An antibody Fv against SH3 domain-binding glutamic acid-rich-like protein

The target is SH3 domain-binding glutamic acid-rich-like protein, a small animal protein with a thioredoxin-like fold.

Target sequence: MSAEIQVYISGSSGSQEIKKKQQRIIMILDGIKCNYSQVDISSDSDAKDKMREIVGDPHALPPQICRGDSYCGNYEAFDEAVESETLKEFLGI

The binder is an antibody Fv that starts as: VH: QVQLVQSGAEVKKPGASVKVSCKASGYTNTNPYIHWVRQAPGQGLEWMGYIRGYDGETSYHQNFKDRVTMTRDTSISTAYMELSRLRSDDTAVYYCARIRFSPGNISSLAIWGQGTTVTVSS VL: DIVMSQSPSSLSASVGDRVTITCKSSQSLYDSFDKKNWFAWYQQKPGKSPKLLIYWASTRESGVPDRFSGSGSGTDFTLTISSLQPEDFATYYCQQYLEGITFGQGTKLEIK

Predicted starting complex, target first:
């Protein structure tokens, strides 16, 4: 069975930019009926640290897209994959 | 337990280039940032930049951006730092370093290579 | 660059002494997203790689003795060694890792 797609988010982010990026990722994944889960890091520091470990960057901010313990990419990489019609390759589905 | 093992000491002439390697052994995170820090004899630590693990993008300190190139080969878990147009004041020990990632516990630069001595002399 | 200024540059002390080293950054290292200060302390002995002691201003790295403690926030940070041991004679560096990395110039701690 393929590893689950996880979108790391912050549900309490005060950043308009982060909020818009998260909303767009979720909207697109819902639209293609992708099986995924959201991981809200805003009150879960272990989840935040896990996200940063997968990315390899202690400064990484949501949103981040992962497949199991493998990194798919950040918003900019996701957006490029949407524009290039390579989203399934990006997600590994 | 992750270790960073660097290439051996180098002796160079002014104007030459040096390329130092940094190989990760043990468990490796597929996307670690590898930082490079140098230390001239009797001097403090000077950060040179990093290479980002997941896409190979680099960020160089302004003092080195014209002369440094950082690369990596993920297939052999190795990062490289090349410094060109060497000067006598580039004589230093060059370290690679990375962050330790543990569940619920992300440090600063906790994992350091042993250092590579580069001597630049006429 | 965020400038890191350590004080003192060198210090002589005896085994058993309490030692304090300070570090001042040119701008706040407090990050509101993580609610942490992106600040660390390192120890370095001659011929050896630096060793991380403290990160997030006050969190001890695993294996670091309890006599080492870090404190401070924003721009002012302190490393304290509560009872100096023979193996503590070394050079100590502060570090910011909020934006890039900058080290302080070092504090050499010498016996007597």
């Amino acid at each position: 069975m393929s590893a689950e797609i996880q979108v790391y988010i912050s549900g309490s982010s005060g950043s308009q930019e982060i909020k818009k990026k998260q909303q767009r990722i979720i909207m697109i994944l819902d639209g293609i009926k992708c099986n995924y889960s959201q991981v809200d890091i805003s009150s879960d520091s272990d989840a935040k640290d896990k996200m940063r470990e997968i990315v390899g960057d202690p400064h990484a901010l949501p949103p981040q897209i992962c497949r199991g313990d493998s990194y798919c990419g950040n918003y900019e990489a996701f957006d490029e994959a949407v524009e290039s019609e390579t989203l399934k390759e990006f997600l590994g589905i | 337990q992750v270790q960073l093992v660097q290439s051996g000491a180098e002796v160079k002439k002014p104007g030459a280039s040096v390329k130092v390697s940094c190989k990760a052994s043990g468990y490796t995170n597929t996307n670690p940032y590898i930082h490079w820090v140098r230390q001239a004899p009797g001097q403090g630590l000077e950060w040179m930049g990093y290479i980002r693990g997941y896409d190979g993008e680099t960020s160089y300190h302004q003092n080195f951006k014209d002369r440094v190139t950082m690369t990596r080969d993920t297939s052999i878990s190795t990062a490289y730092m090349e410094l060109s147009r060497l000067r006598s004041d580039d004589t230093a020990v060059y370290y690679c370093a990375r962050i330790r990632f543990s569940p619920g516990n992300i440090s600063s630069l906790a994992i350091w290579g042993q250092g590579t001595t580069v001597t630049v002399s006429s | 660059d965020i400038v890191m200024s350590q004080s003192p540059s060198s210090l002589s002390a005896s085994v058993g002494d309490r030692v304090t080293i300070t570090c001042k950054s040119s701008q706040s290292l407090y990050d509101s997203f993580d609610k942490k200060n992106w600040f660390a302390w390192y120890q370095q002995k001659p011929g050896k790689s630096p060793k991380l002691l403290i990160y997030w201003a006050s969190t001890r790295e695993s294996g670091v003795p309890d006599r080492f403690s870090g404190s401070g926030s924003g721009t002012d940070f302190t490393l304290t060694i509560s009872s100096l041991q023979p193996e503590d004679f070394a050079t100590y560096y502060c570090q910011q890792y909020l934006e890039g990395i900058t080290f302080g110039q070092g504090t050499k701690l010498e016996i007597k």

The site on the target runs from a charged helix, bearing D46, K48, D49, R52 and E53, into a loop from G56 to P62, with I41 and Y71 nearby. Binder residues are marked VH or VL, and unmarked residues belong to the target. Numbering is sequential along each chain and follows no antibody scheme. Every structure and outcome here comes from computation, and none from measurement.

In the starting design, which is the first baseline, CDR-H3 lies against the helix and P58. CDR-H1 meets the end of the helix and the start of the loop, CDR-H2 reaches Y71, and VL covers the rest of the loop while pairing with K48 and R52.

The first candidate, VL W38I, scores far below the baseline. The tryptophan, in CDR-L1, rests against P58 and H59, whereas with isoleucine the Fv cannot be placed on the target with confidence. Proline and histidine rings both stack well on a broad aromatic face, which a branched aliphatic side chain probably cannot imitate.

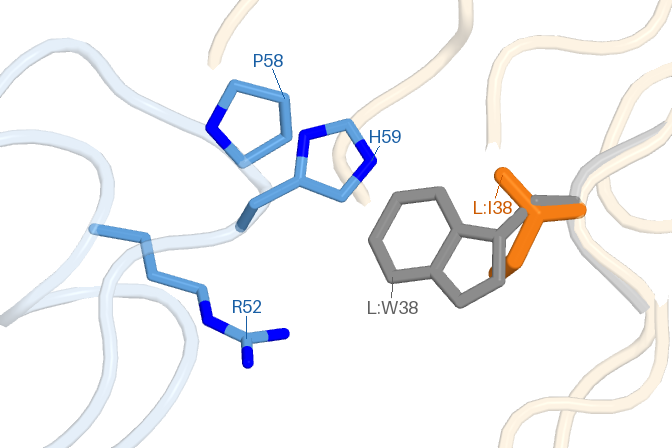
VL W38I is overlaid on the baseline pose near R52, P58 and H59, with the old side chain gray, the new one orange and target residues blue. Only one of the repeated predictions is pictured each time, with dashes for its possible hydrogen bonds; the text counts only contacts that most of the models share.

With VL W38T, the modelled interaction gets much weaker. No reliable arrangement of the complex emerges. Threonine offers a hydroxyl, but it is presumably too short to cover P58 and H59 as the indole does.

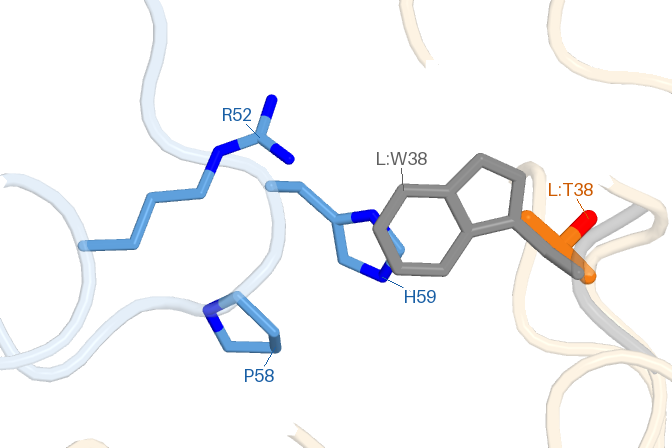
VL W38T is shown with target R52, P58 and H59.

VH F101H, in CDR-H3, is predicted to weaken binding greatly. The phenylalanine lies across R52, E53 and G56, where the helix gives way to the loop, and the histidine variant has no dependable pose. A ring alone seems insufficient here, perhaps because imidazole is smaller and harder to strip of water.

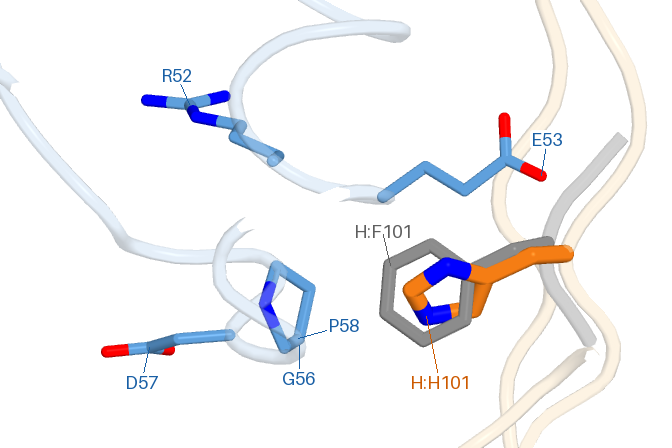
VH F101H is shown with target R52, E53, G56, D57 and P58.

The pair VH F101L + VH G104E scores far below the baseline. Leucine removes the aromatic ring from the end of the helix, while glutamate replaces a CDR-H3 glycine that only grazes D46 and D49. Lost packing and repulsion between acids are both plausible, but the pose is uncertain and the two effects cannot be separated.

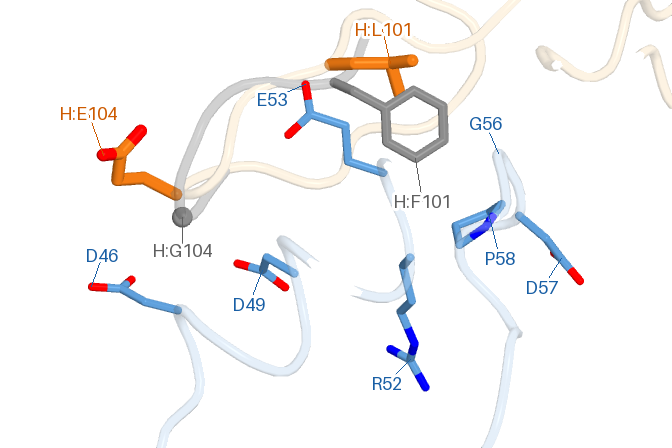
VH F101L + VH G104E is overlaid on the baseline pose beside target D46, D49, R52, E53 and G56.

VH G104K makes the modelled interaction much weaker. Lysine might be expected to complement D46 and D49, yet the Fv no longer docks convincingly. This suggests that glycine's small size or backbone freedom matters more than a matching charge.

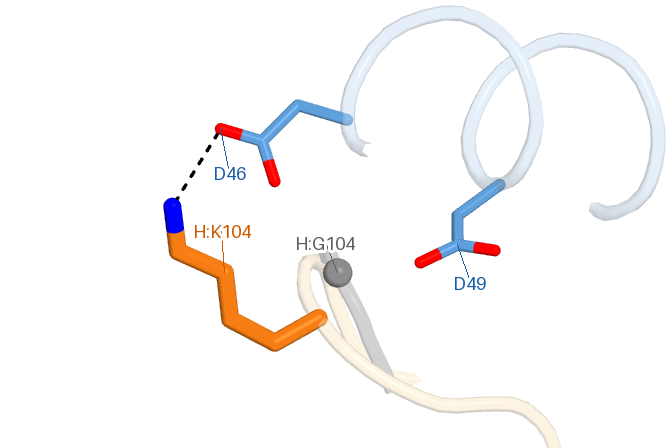
VH G104K is shown with target D46 and D49.

For VL W38Q, the prediction is a large loss of binding. Glutamine can form hydrogen bonds, as the indole nitrogen can, but offers P58 and H59 little flat nonpolar surface. The complex is again poorly defined, consistent with a need for the ring system itself.

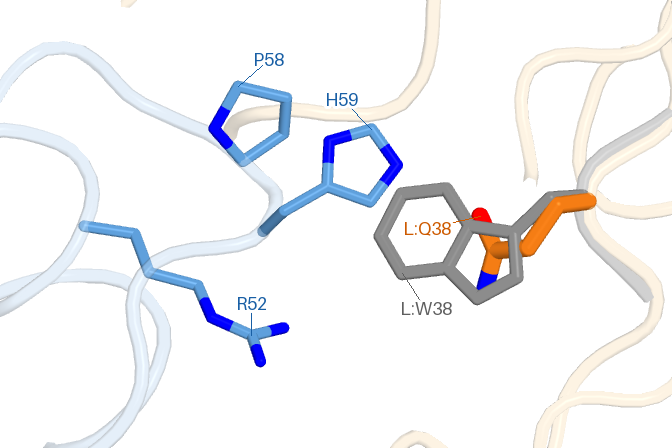
VL W38Q is overlaid on the baseline pose near target R52, P58 and H59.

VH Y27I + VL D34G scores far below the baseline. The CDR-H1 tyrosine only brushes E53, whereas the CDR-L1 aspartate forms salt bridges with K48 and R52. The candidate yields no trustworthy pose. Removal of the charge pairing is the likelier cause, although neither substitution is tested alone.

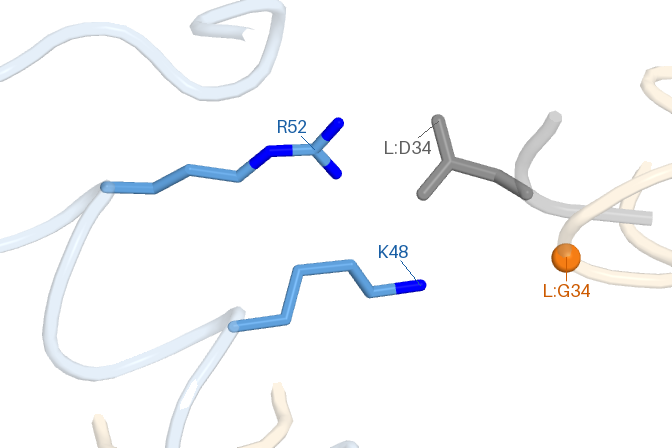
VL D34G is overlaid on the baseline pose beside target K48 and R52.

VH Y54T, in CDR-H2, leaves predicted binding about the same. The tyrosine leans on Y71, while threonine instead contacts V55 and hydrogen-bonds to its backbone. Elsewhere, VH R52 gains a salt bridge with target D57, and the backbone of VH G104 bonds to D49. These gains apparently just offset the lost aromatic contact, and the starting design remains the baseline.

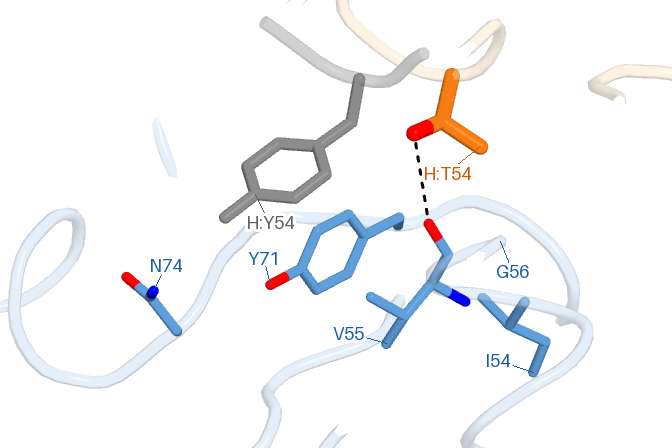
VH Y54T is shown with target I54, V55, G56, Y71 and N74.

VH F101M + VL W38E is predicted to weaken binding severely. The pair removes both the ring over R52, E53 and G56 and the ring against P58 and H59, leaving a flexible thioether and an acid in their places, and no reliable pose remains. Other substitutions at each position are damaging alone, so either or both could be responsible.

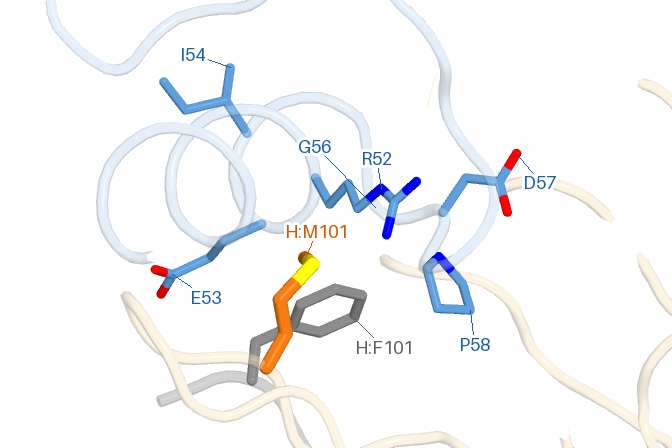
VH F101M is overlaid on the baseline pose near target R52, E53, G56 and P58.

VH Y33L, in CDR-H1, is predicted to strengthen binding. The tyrosine lies against G56 and D57 and hydrogen-bonds to D57. With leucine, the contact becomes a hydrogen bond between the binder's main chain and that of G56. A smaller side chain may let the two backbones meet more favorably at this glycine. The substitution is carried forward in a new baseline.

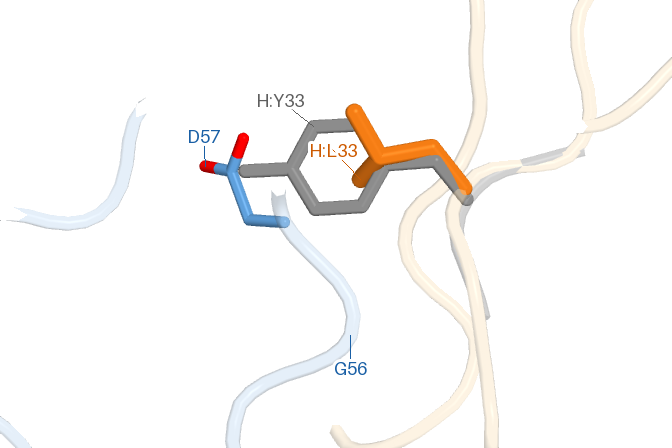
VH Y33L is shown with target G56 and D57.

With VH G104I, the modelled interaction gets much weaker. Glycine's glancing approach to D46 and D49 gives way to a complex of uncertain geometry. A nonpolar side chain thus fares like lysine, which points toward crowding or backbone strain.

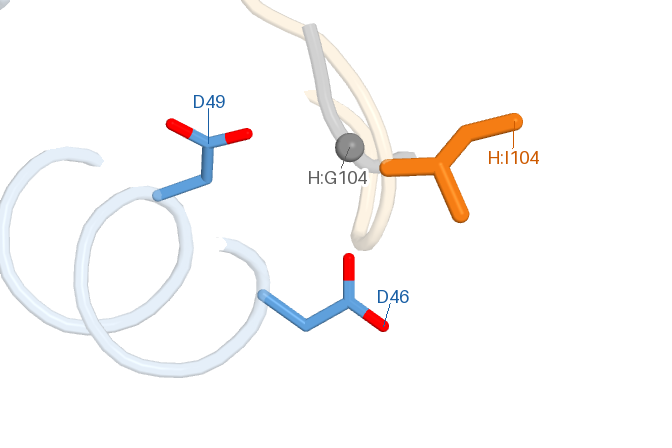
VH G104I is shown with target D46 and D49.

VL F33A, in CDR-L1, scores below the baseline. Phenylalanine covers the hydrophobic patch of I41, L61 and P62, while alanine merely skims K48. VH T30 also loses its contact with E53, VH F101 its contact with R52, and VH N105 its backbone bond to D49. The ring may therefore help seat the whole Fv.

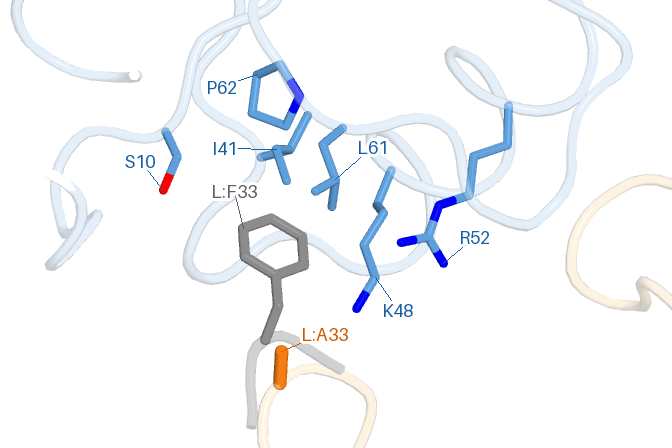
VL F33A is shown with target I41, K48, L61 and P62.

VH N105S, in CDR-H3, scores about level with the baseline and is not kept. The asparagine bonds to D49 through its backbone, and serine makes only marginal contact there. Neither that bond nor the amide side chain appears essential.

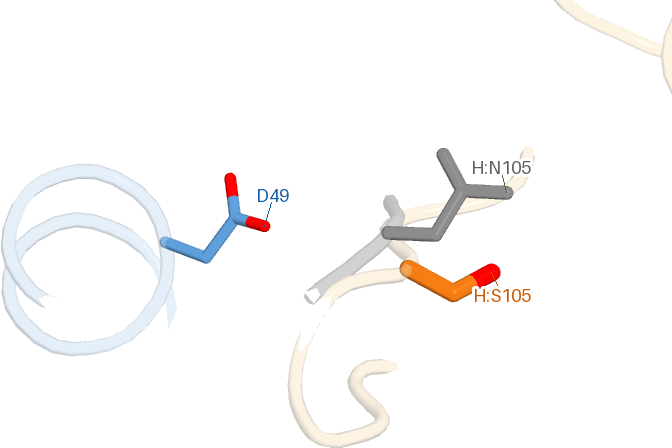
VH N105S is shown with target D49.

VL F33P is predicted to weaken binding. Like alanine, proline leaves I41, L61 and P62 and only grazes K48, and VH T30 again parts from E53. Nonpolar character seems of little use without the reach to cover the patch.

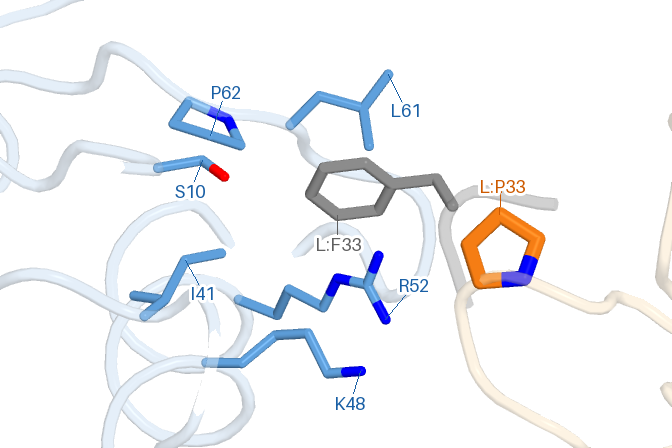
VL F33P is shown with target I41, K48, L61 and P62.

With VH Y54F + VH I99V, the modelled interaction gets stronger. Phenylalanine keeps the contact with Y71 without the hydroxyl, and valine, in CDR-H3, keeps the contact with P58 with one carbon fewer. VH F101 now reaches P58 too, possibly using room that valine frees. Neither substitution can be credited alone, and both enter the baseline.

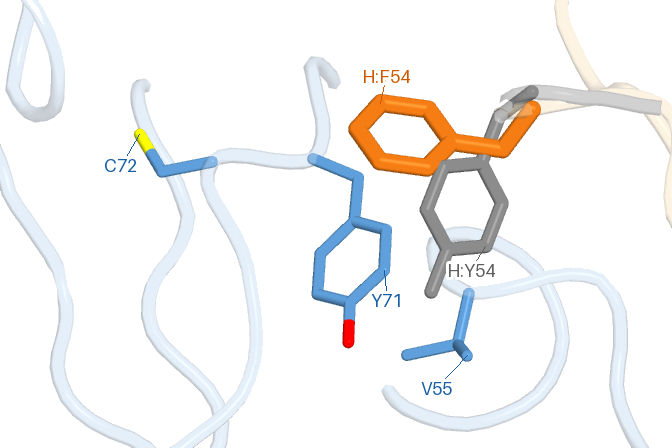
VH Y54F is shown with target V55, Y71 and C72.

VH G104Y scores far below this baseline. Here the glycine backbone hydrogen-bonds to D49. Tyrosine trades that bond for packing against D46, and VH F101 loses P58. As with the other side chains tried at this position, added bulk probably disturbs the fit of CDR-H3.

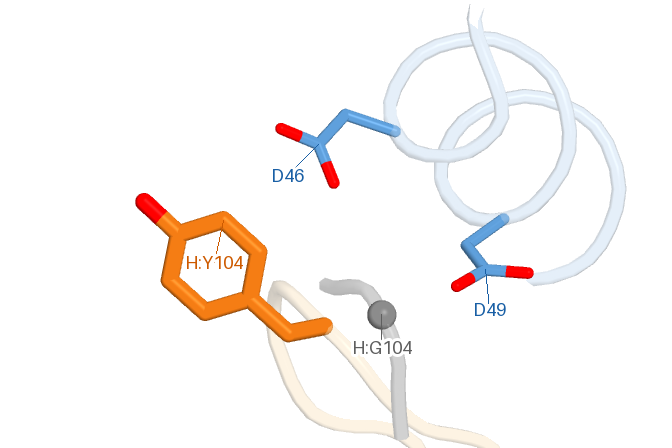
VH G104Y is shown with target D46 and D49.

VH F101W is predicted to weaken binding sharply. Tryptophan touches the same residues as phenylalanine, namely R52, E53, G56, D57 and P58, but VH V99 loses its contact with P58. The larger ring may crowd its neighbor, though the contacts hardly explain so large a fall.

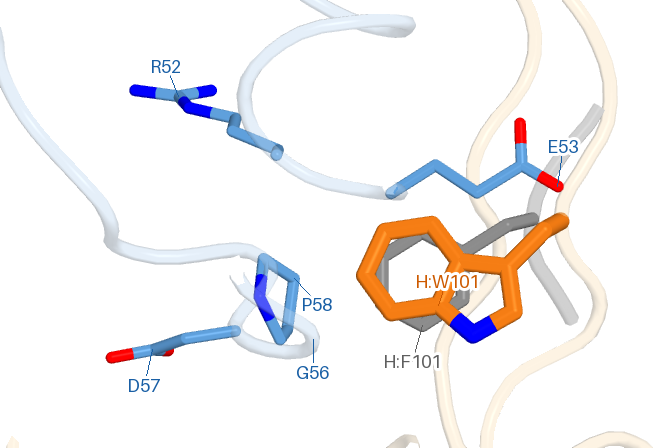
VH F101W is shown with target R52, E53, G56, D57 and P58.

VH P32A, in CDR-H1, scores above the baseline and is kept. Both residues make only slight contact with G56, and the differences lie nearby. VH N29 gains a hydrogen bond to the backbone of E53, VH N31 recovers the bond to the backbone of I54 seen at the start, and VH T30 leaves E53. Removing the proline ring plausibly lets the loop settle against the end of the helix.

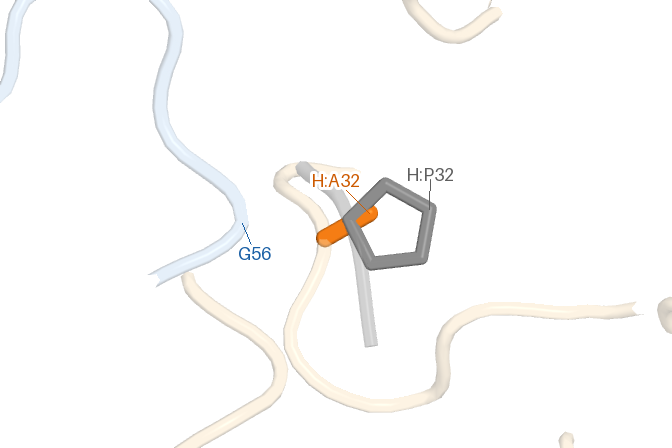
VH P32A is shown with target G56.

The best design carries VH P32A + VH Y33L + VH Y54F + VH I99V. It scores far above the starting design, and its interface is predicted with confidence.

Final sequence: VH: QVQLVQSGAEVKKPGASVKVSCKASGYTNTNALIHWVRQAPGQGLEWMGYIRGFDGETSYHQNFKDRVTMTRDTSISTAYMELSRLRSDDTAVYYCARVRFSPGNISSLAIWGQGTTVTVSS VL: DIVMSQSPSSLSASVGDRVTITCKSSQSLYDSFDKKNWFAWYQQKPGKSPKLLIYWASTRESGVPDRFSGSGSGTDFTLTISSLQPEDFATYYCQQYLEGITFGQGTKLEIK

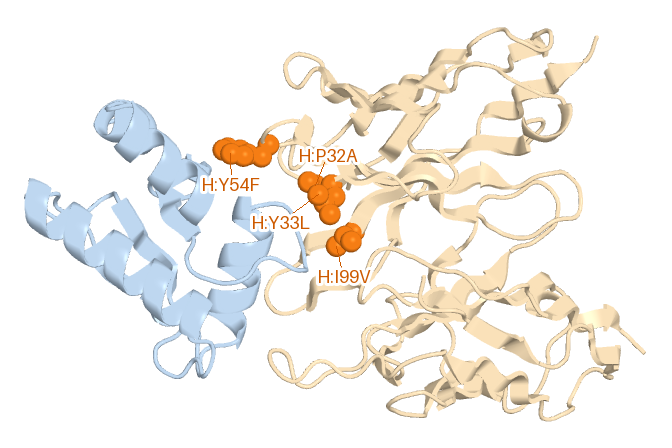
The final complex is shown with the target pale blue, the binder pale orange and the side chains that differ from the start as orange spheres.

The predictions favor an interface built on aromatic side chains: tryptophan at VL 38 against P58 and H59, phenylalanine at VL 33 over I41, L61 and P62, and phenylalanine at VH 101 across the end of the helix. An acid at VL 34, facing K48 and R52, is probably worth keeping, though the evidence comes from a paired substitution.

Around this core, they favor alanine at VH 32 and leucine at VH 33, in a CDR-H1 that hydrogen-bonds to the target's backbone, along with the combination of phenylalanine at VH 54 and valine at VH 99. Threonine at VH 54 and serine at VH 105 are tolerated. The predictions disfavor smaller, nonaromatic residues at VL 33 and VL 38, a more polar or larger ring at VH 101, and every replacement tried for glycine at VH 104, even one whose charge complements the target.